Antibody Fv variants against a DUF4440 domain-containing protein

The target is a DUF4440 domain-containing protein from Flavobacteriaceae.

Target sequence: MVSFTTLSFGQVSNETDKKLIKNLVIESFDEIWSKLSSKNIDKYYTKDFLLLENGEVWTNDSIAKYLNKAVLEKPNPTRINTIEIIEIKVANKTAWVAYHNYATFSIDTKIVYKAHWLESATAILTDKGWKLEMLHSTPIKNE

Starting Fv, with heavy and light chains each numbered sequentially: VH: QVQLVQSGAEVKKPGASVKVSCKAFGYMFTFREIHWVRQAPGQGLEWVGWIDARIGKTNYAQKFQGRVTMTRDTSISTAYMELSRLRSDDTAVYYCARQPGYLMMLDIWGQGTMVTVSS VL: DIQMTQSPSSVSASVGDRVTIACRASESTDLPANWYQQRPGKAPQLLIYADDFLDSGVPSRFSGSGSGTDFTLTINSLQPEDFATYYCQQLDDDGSTFGGGTKLEIK

The structures here are predictions, and every binding outcome is computed from them rather than measured.

Trial 1, heavy F31V + light A50K + light D94Y, is strongly disfavored by the calculation. In the starting design, heavy F31 lies against target Y66, light A50 makes a backbone hydrogen bond to target K110, and light D94 grazes target K141. The variant cannot be placed reliably, so its contacts are unknown. A new lysine near K110 could be repulsive, but no single mutation can be blamed. The start remains the current lead.

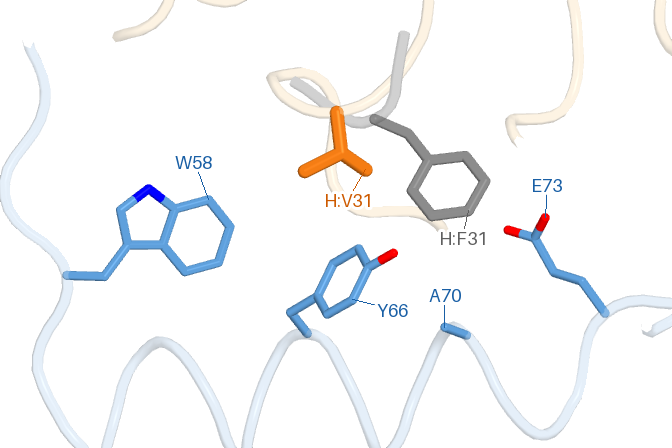
Heavy F31V laid onto the starting pose, with the old side chain gray, the new one orange, and target W58, Y66, A70 and E73 blue. In every panel, a dashed line is a polar contact in that particular model; some don't hold up in repeat predictions, and the text doesn't count them.

Trial 2, heavy Y27W in CDR-H1, is predicted to be neutral. Either ring only brushes target E73, so the larger one appears to find no extra surface to cover. Tyrosine stays.

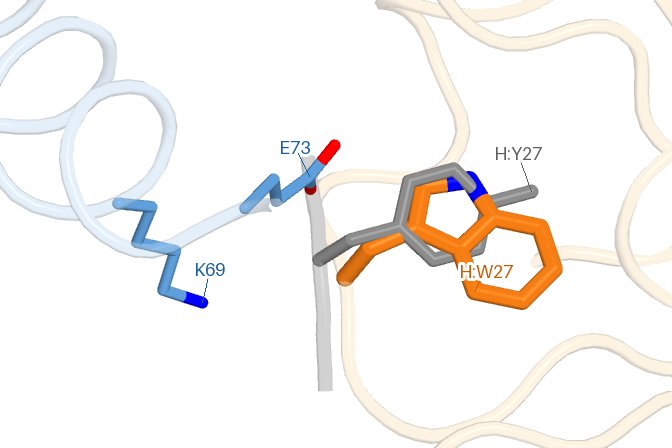
Heavy Y27W beside target K69 and E73.

Trial 3 is heavy G101Q in CDR-H3, and the predicted effect is large and positive. Glycine has no stable contact with the target, whereas glutamine hydrogen-bonds to target Y66. The gain need not come from that bond, since replacing glycine also fills space and restricts a flexible backbone. This variant becomes the current lead.

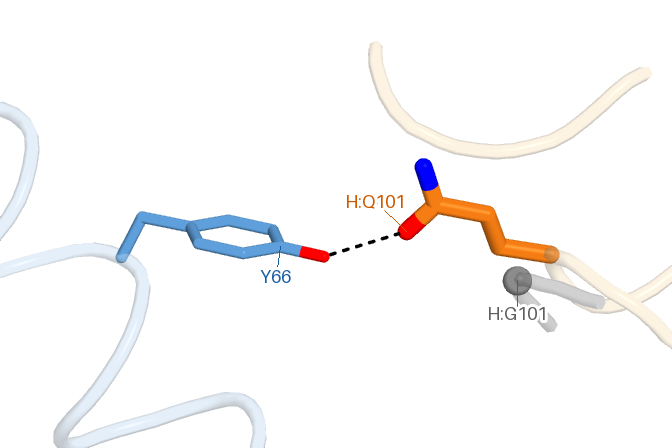
Heavy G101Q beside target Y66.

In trial 4, light D94E in CDR-L3 leaves predicted binding about the same. Aspartate is marginally in touch with target K141, and glutamate, despite its longer reach, settles on no partner. Little seems to be at stake in so faint a contact, and the mutation is dropped.

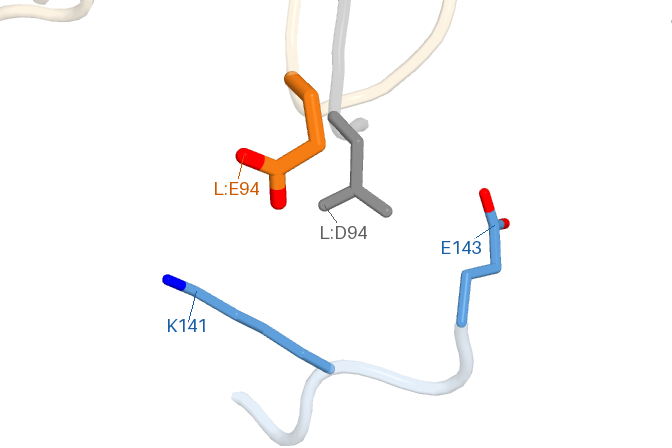
Light D94E with target K141 and E143.

Trial 5, heavy F31L + heavy R32F + light P32F, is predicted to strengthen binding. In CDR-H1, heavy F31 contacts target W58 and Y66, while the leucine lies along the target helix at Y66, K69 and A70. Heavy position 32 trades a salt bridge with target E73 for ring packing against the same residue. In CDR-L1, light P32 has no lasting contact, but phenylalanine covers target strand residues K110, I111 and V112. Broader nonpolar contact plausibly helps, though this trial cannot divide the credit. All three mutations are carried forward.

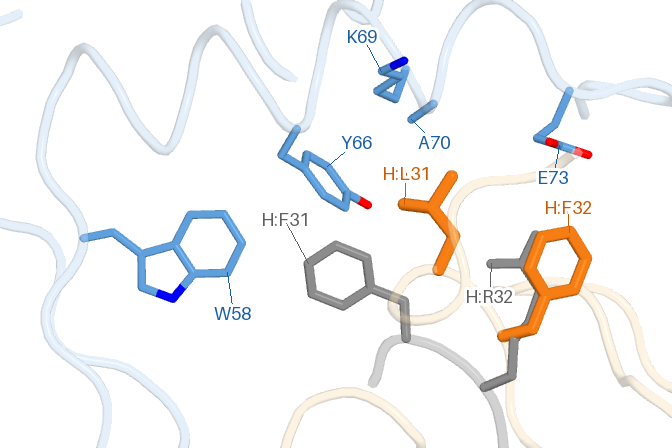
Heavy F31L + heavy R32F with target W58, Y66, K69, A70 and E73.

Trial 6, heavy L103A in CDR-H3, is predicted to be highly deleterious. Leucine nestles against target P75, P77 and V112, and alanine reaches only V112. Elsewhere, light F32 loses target K110 and light F53 loses target I107. New contacts from heavy M28, R98 and P100 to the target's E73 to P75 stretch do not compensate. The likely lesson is that the two prolines need a nonpolar side chain long enough to cover them. Leucine is retained.

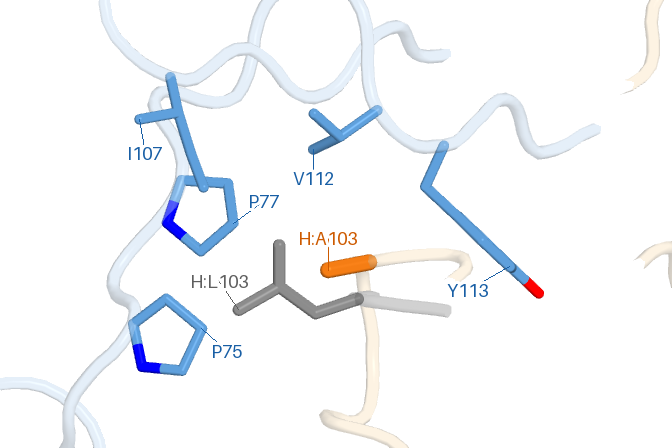
Heavy L103A with target P75, P77, I107, V112 and Y113.

For trial 7, heavy L103Q + light D93F + light D94N, the predicted effect is negative. Heavy Q103 still meets both target prolines and hydrogen-bonds to the P75 backbone, but it gives up V112. Light position 93 exchanges a hydrogen bond to target Y113 for packing, and light N94 loses the salt bridge that aspartate makes to target K141 in the current lead. Heavy L31 also slips off target K69. Either the polar amide on a nonpolar patch or the missing charge pair could be costly. None of the three is kept.

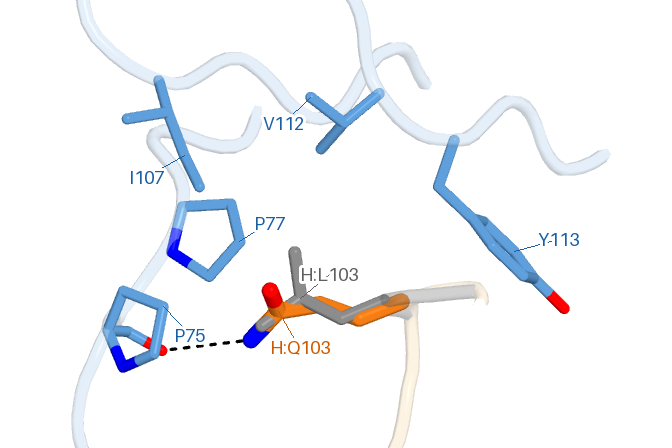
Heavy L103Q with target P75, P77, I107, V112 and Y113.

Trial 8, the reversion heavy F32R, is predicted to weaken binding. The salt bridge to target E73 returns, yet heavy M28 loses target K69, and heavy L31 loses both K69 and A70. This isolates one part of trial 5 and supports keeping the phenylalanine, which may let its neighbors sit closer to the helix. An exposed salt bridge often earns little, because both charges are already well solvated.

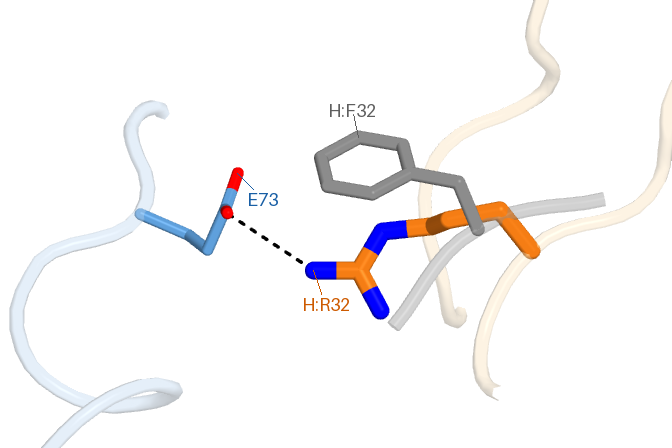
Heavy F32R beside target E73.

Trial 9, heavy Y102R in CDR-H3, is disfavored by the calculation. Tyrosine sits in an aromatic cluster of target F105, Y113 and W117. Arginine holds on to F105 alone and brings its positive charge near target R79. Lost ring contacts and repulsion probably both count, and the current lead stands.

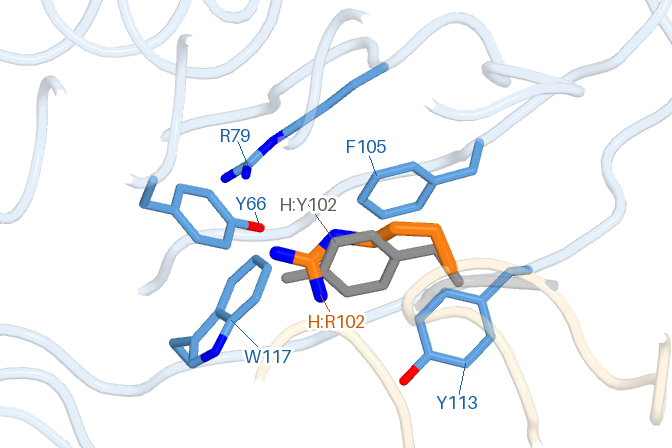
Heavy Y102R with target R79, F105, Y113 and W117.

Trial 10 takes light D93F by itself, and predicted binding hardly moves. The hydrogen bond to target Y113 gives way to ring contacts with target Y113 and N142, apparently an even trade. That suggests the loss in trial 7 owes more to its other two mutations. Aspartate remains.

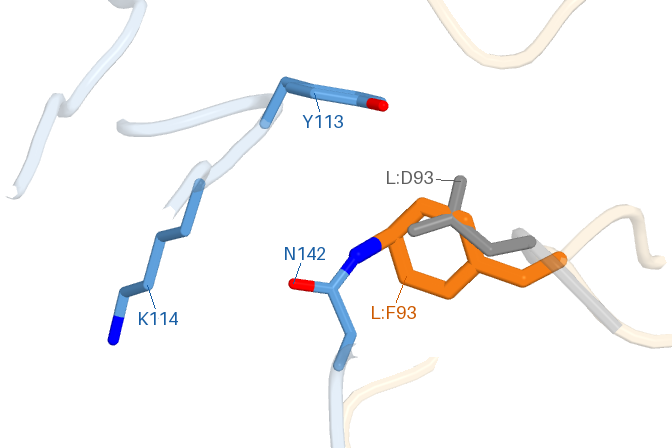
Light D93F with target Y113, K114 and N142.

Trial 11, heavy M104L in CDR-H3, is predicted to be beneficial. Both side chains rest against target Y113, so the contacts do not explain the difference. Leucine has fewer rotatable bonds and may cost less to hold in place, but that is conjecture. The mutation joins the current lead.

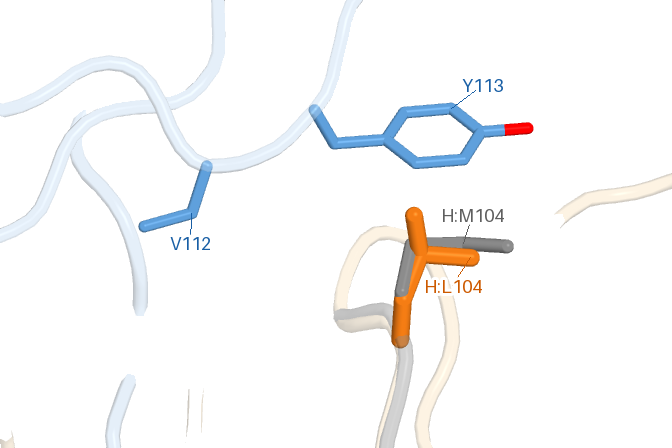
Heavy M104L with target V112 and Y113.

In trial 12, heavy Y102F is neutral by the calculation. Phenylalanine preserves the contacts with target F105, Y113 and W117, which implies that the ring does the work and the hydroxyl is dispensable. The current lead keeps tyrosine.

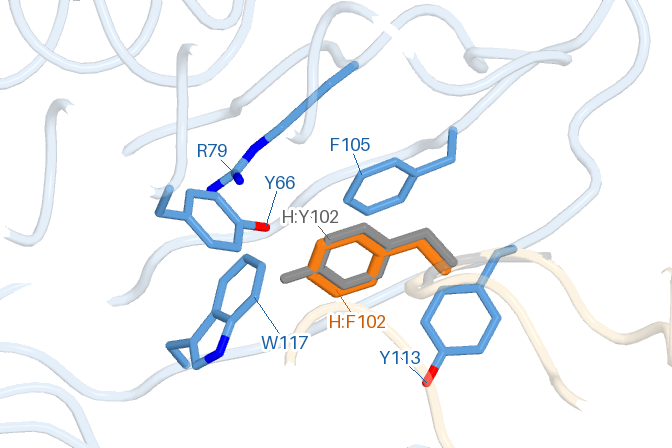
Heavy Y102F with target R79, F105, Y113 and W117.

Trial 13, heavy Y102L, has a negative predicted effect. Leucine reaches target F105 and Y113 but misses W117. The salt bridge from heavy R98 to target E73 also goes, as does the contact between heavy M105 and target P75. Taken with trials 9 and 12, this suggests that hydrophobicity is not enough and the cluster prefers a broad, flat ring. Leucine is not adopted.

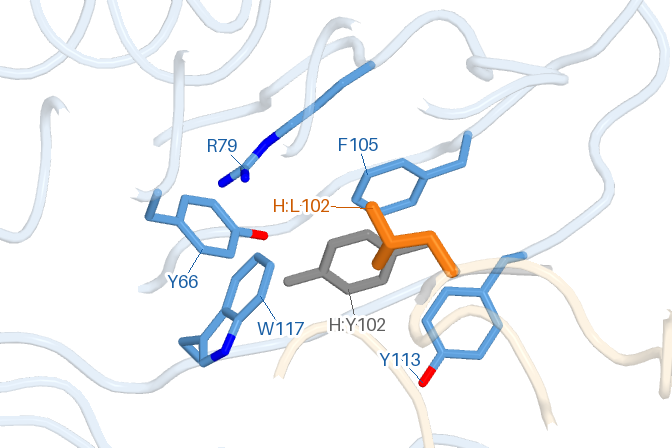
Heavy Y102L with target R79, F105, Y113 and W117.

Trial 14, heavy L31S + heavy L104N + light F53L, is predicted to be neutral. Heavy S31 merely skims target Y66, giving up leucine's hold on the helix, while heavy N104 stays against target Y113. In CDR-L2, light L53 keeps target I107 and K110 but not D108. Heavy M28 picks up target Y66, whereas packing is lost between light Y49 and target I107 and between light D93 and target Y113. The contacts do not show why these losses are tolerated, and opposing effects could be hidden in the combination. The current lead is unchanged.

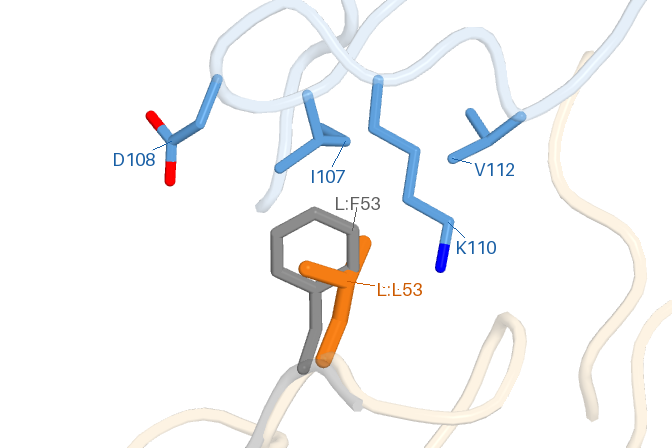
Light F53L with target I107, D108, K110 and V112.

With heavy Q101I in trial 15, the calculation shows no real change. The hydrogen bond to target Y66 disappears, isoleucine makes only glancing contact with target Y113, and heavy L103 gains target I107. The benefit in trial 3 may therefore come mostly from replacing glycine, although the new packing could also be offsetting the lost bond. Glutamine stays.

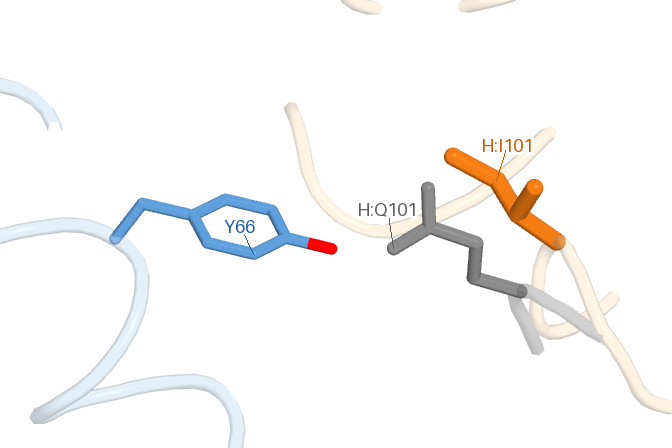
Heavy Q101I beside target Y66.

Trial 16, heavy R54I in CDR-H2, is predicted to weaken binding. Arginine stretches across target E56 and W58, while isoleucine reaches only E56, and a new contact from heavy M28 to target Y66 does not make up for it. A long, positively charged side chain plausibly suits an acid next to an indole ring, even without a salt bridge. Arginine is kept.

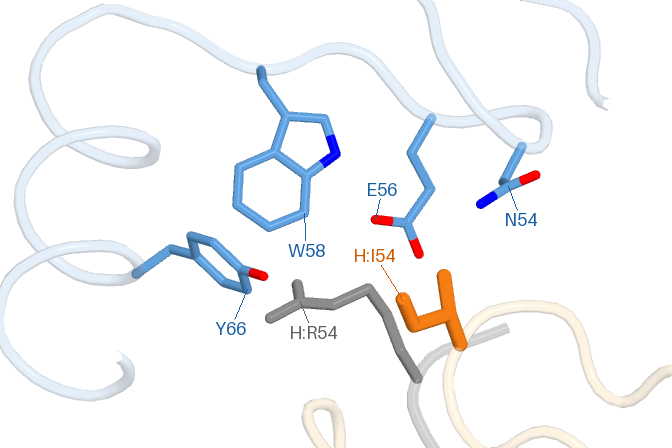
Heavy R54I with target N54, E56, W58 and Y66.

Trial 17 combines heavy L31T + heavy L103Y + light D94Y, and the predicted effect is strongly negative. Heavy T31 retains target Y66 but loses K69 and A70. Heavy Y103 hydrogen-bonds to the target P75 backbone and lies against P77 and I107, leaving V112. Light Y94 swaps the salt bridge with target K141 for contact with N142. Light D51 gains a salt bridge to target K110, but heavy F32 and R98 both lose their interactions with target E73, and heavy R54 loses target W58. A bulky ring at heavy 103 might displace the neighboring loops, though the three mutations cannot be separated here. All are discarded.

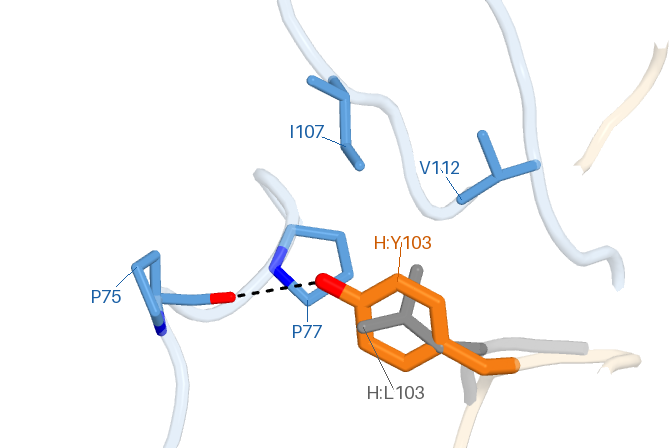
Heavy L103Y with target P75, P77, I107 and V112.

The best design overall is the one from trial 11, carrying heavy F31L + heavy R32F + heavy G101Q + heavy M104L + light P32F. The calculation strongly favors it over the start, and its interface is predicted with confidence.

Final Fv: VH: QVQLVQSGAEVKKPGASVKVSCKAFGYMFTLFEIHWVRQAPGQGLEWVGWIDARIGKTNYAQKFQGRVTMTRDTSISTAYMELSRLRSDDTAVYYCARQPQYLLMLDIWGQGTMVTVSS VL: DIQMTQSPSSVSASVGDRVTIACRASESTDLFANWYQQRPGKAPQLLIYADDFLDSGVPSRFSGSGSGTDFTLTINSLQPEDFATYYCQQLDDDGSTFGGGTKLEIK

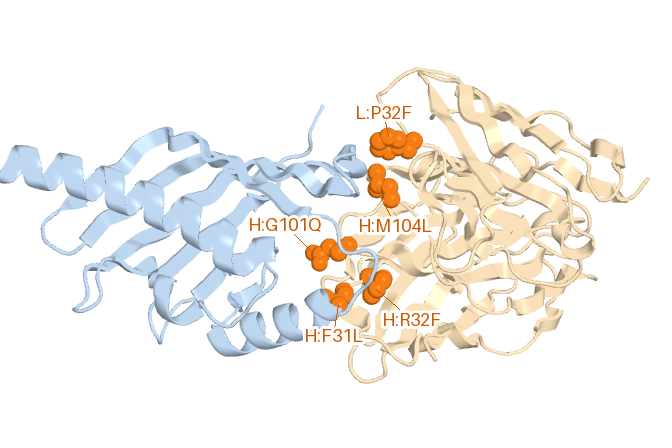
The whole final complex, with the target pale blue, the binder pale orange, and side chains that differ from the start as orange spheres.

Against this target, the predictions favor a well-fitted, largely nonpolar CDR-H3. Heavy 102 does best with an aromatic ring, tyrosine or phenylalanine, against target F105, Y113 and W117. Heavy 103 does best with leucine across target P75, P77 and V112. At heavy 101, glutamine is far better than glycine and isoleucine serves about equally, while at heavy 104 leucine is preferred to methionine beside target Y113.

Around that core, the predictions favor phenylalanine at heavy 32 against target E73, which already pairs with heavy R98, and arginine at heavy 54 across target E56 and W58. The light chain surrounds target K110 with F32, A50, D52 and F53, and light D94 pairs with target K141, although the individual worth of these contacts is not established. Heavy 27 and light 93 accept the substitutions tried, and heavy 31, heavy 104 and light 53 show some latitude when changed together.

The calculations argue against glycine at heavy 101, a positive charge near target R79, a nonaromatic residue at heavy 102, and cutting heavy 103 back to alanine. Polar or bulkier residues at heavy 103 are also suspect, though they appear only in combinations. Across these variants, a new hydrogen bond or salt bridge is generally not predicted to repay the loss of close nonpolar packing.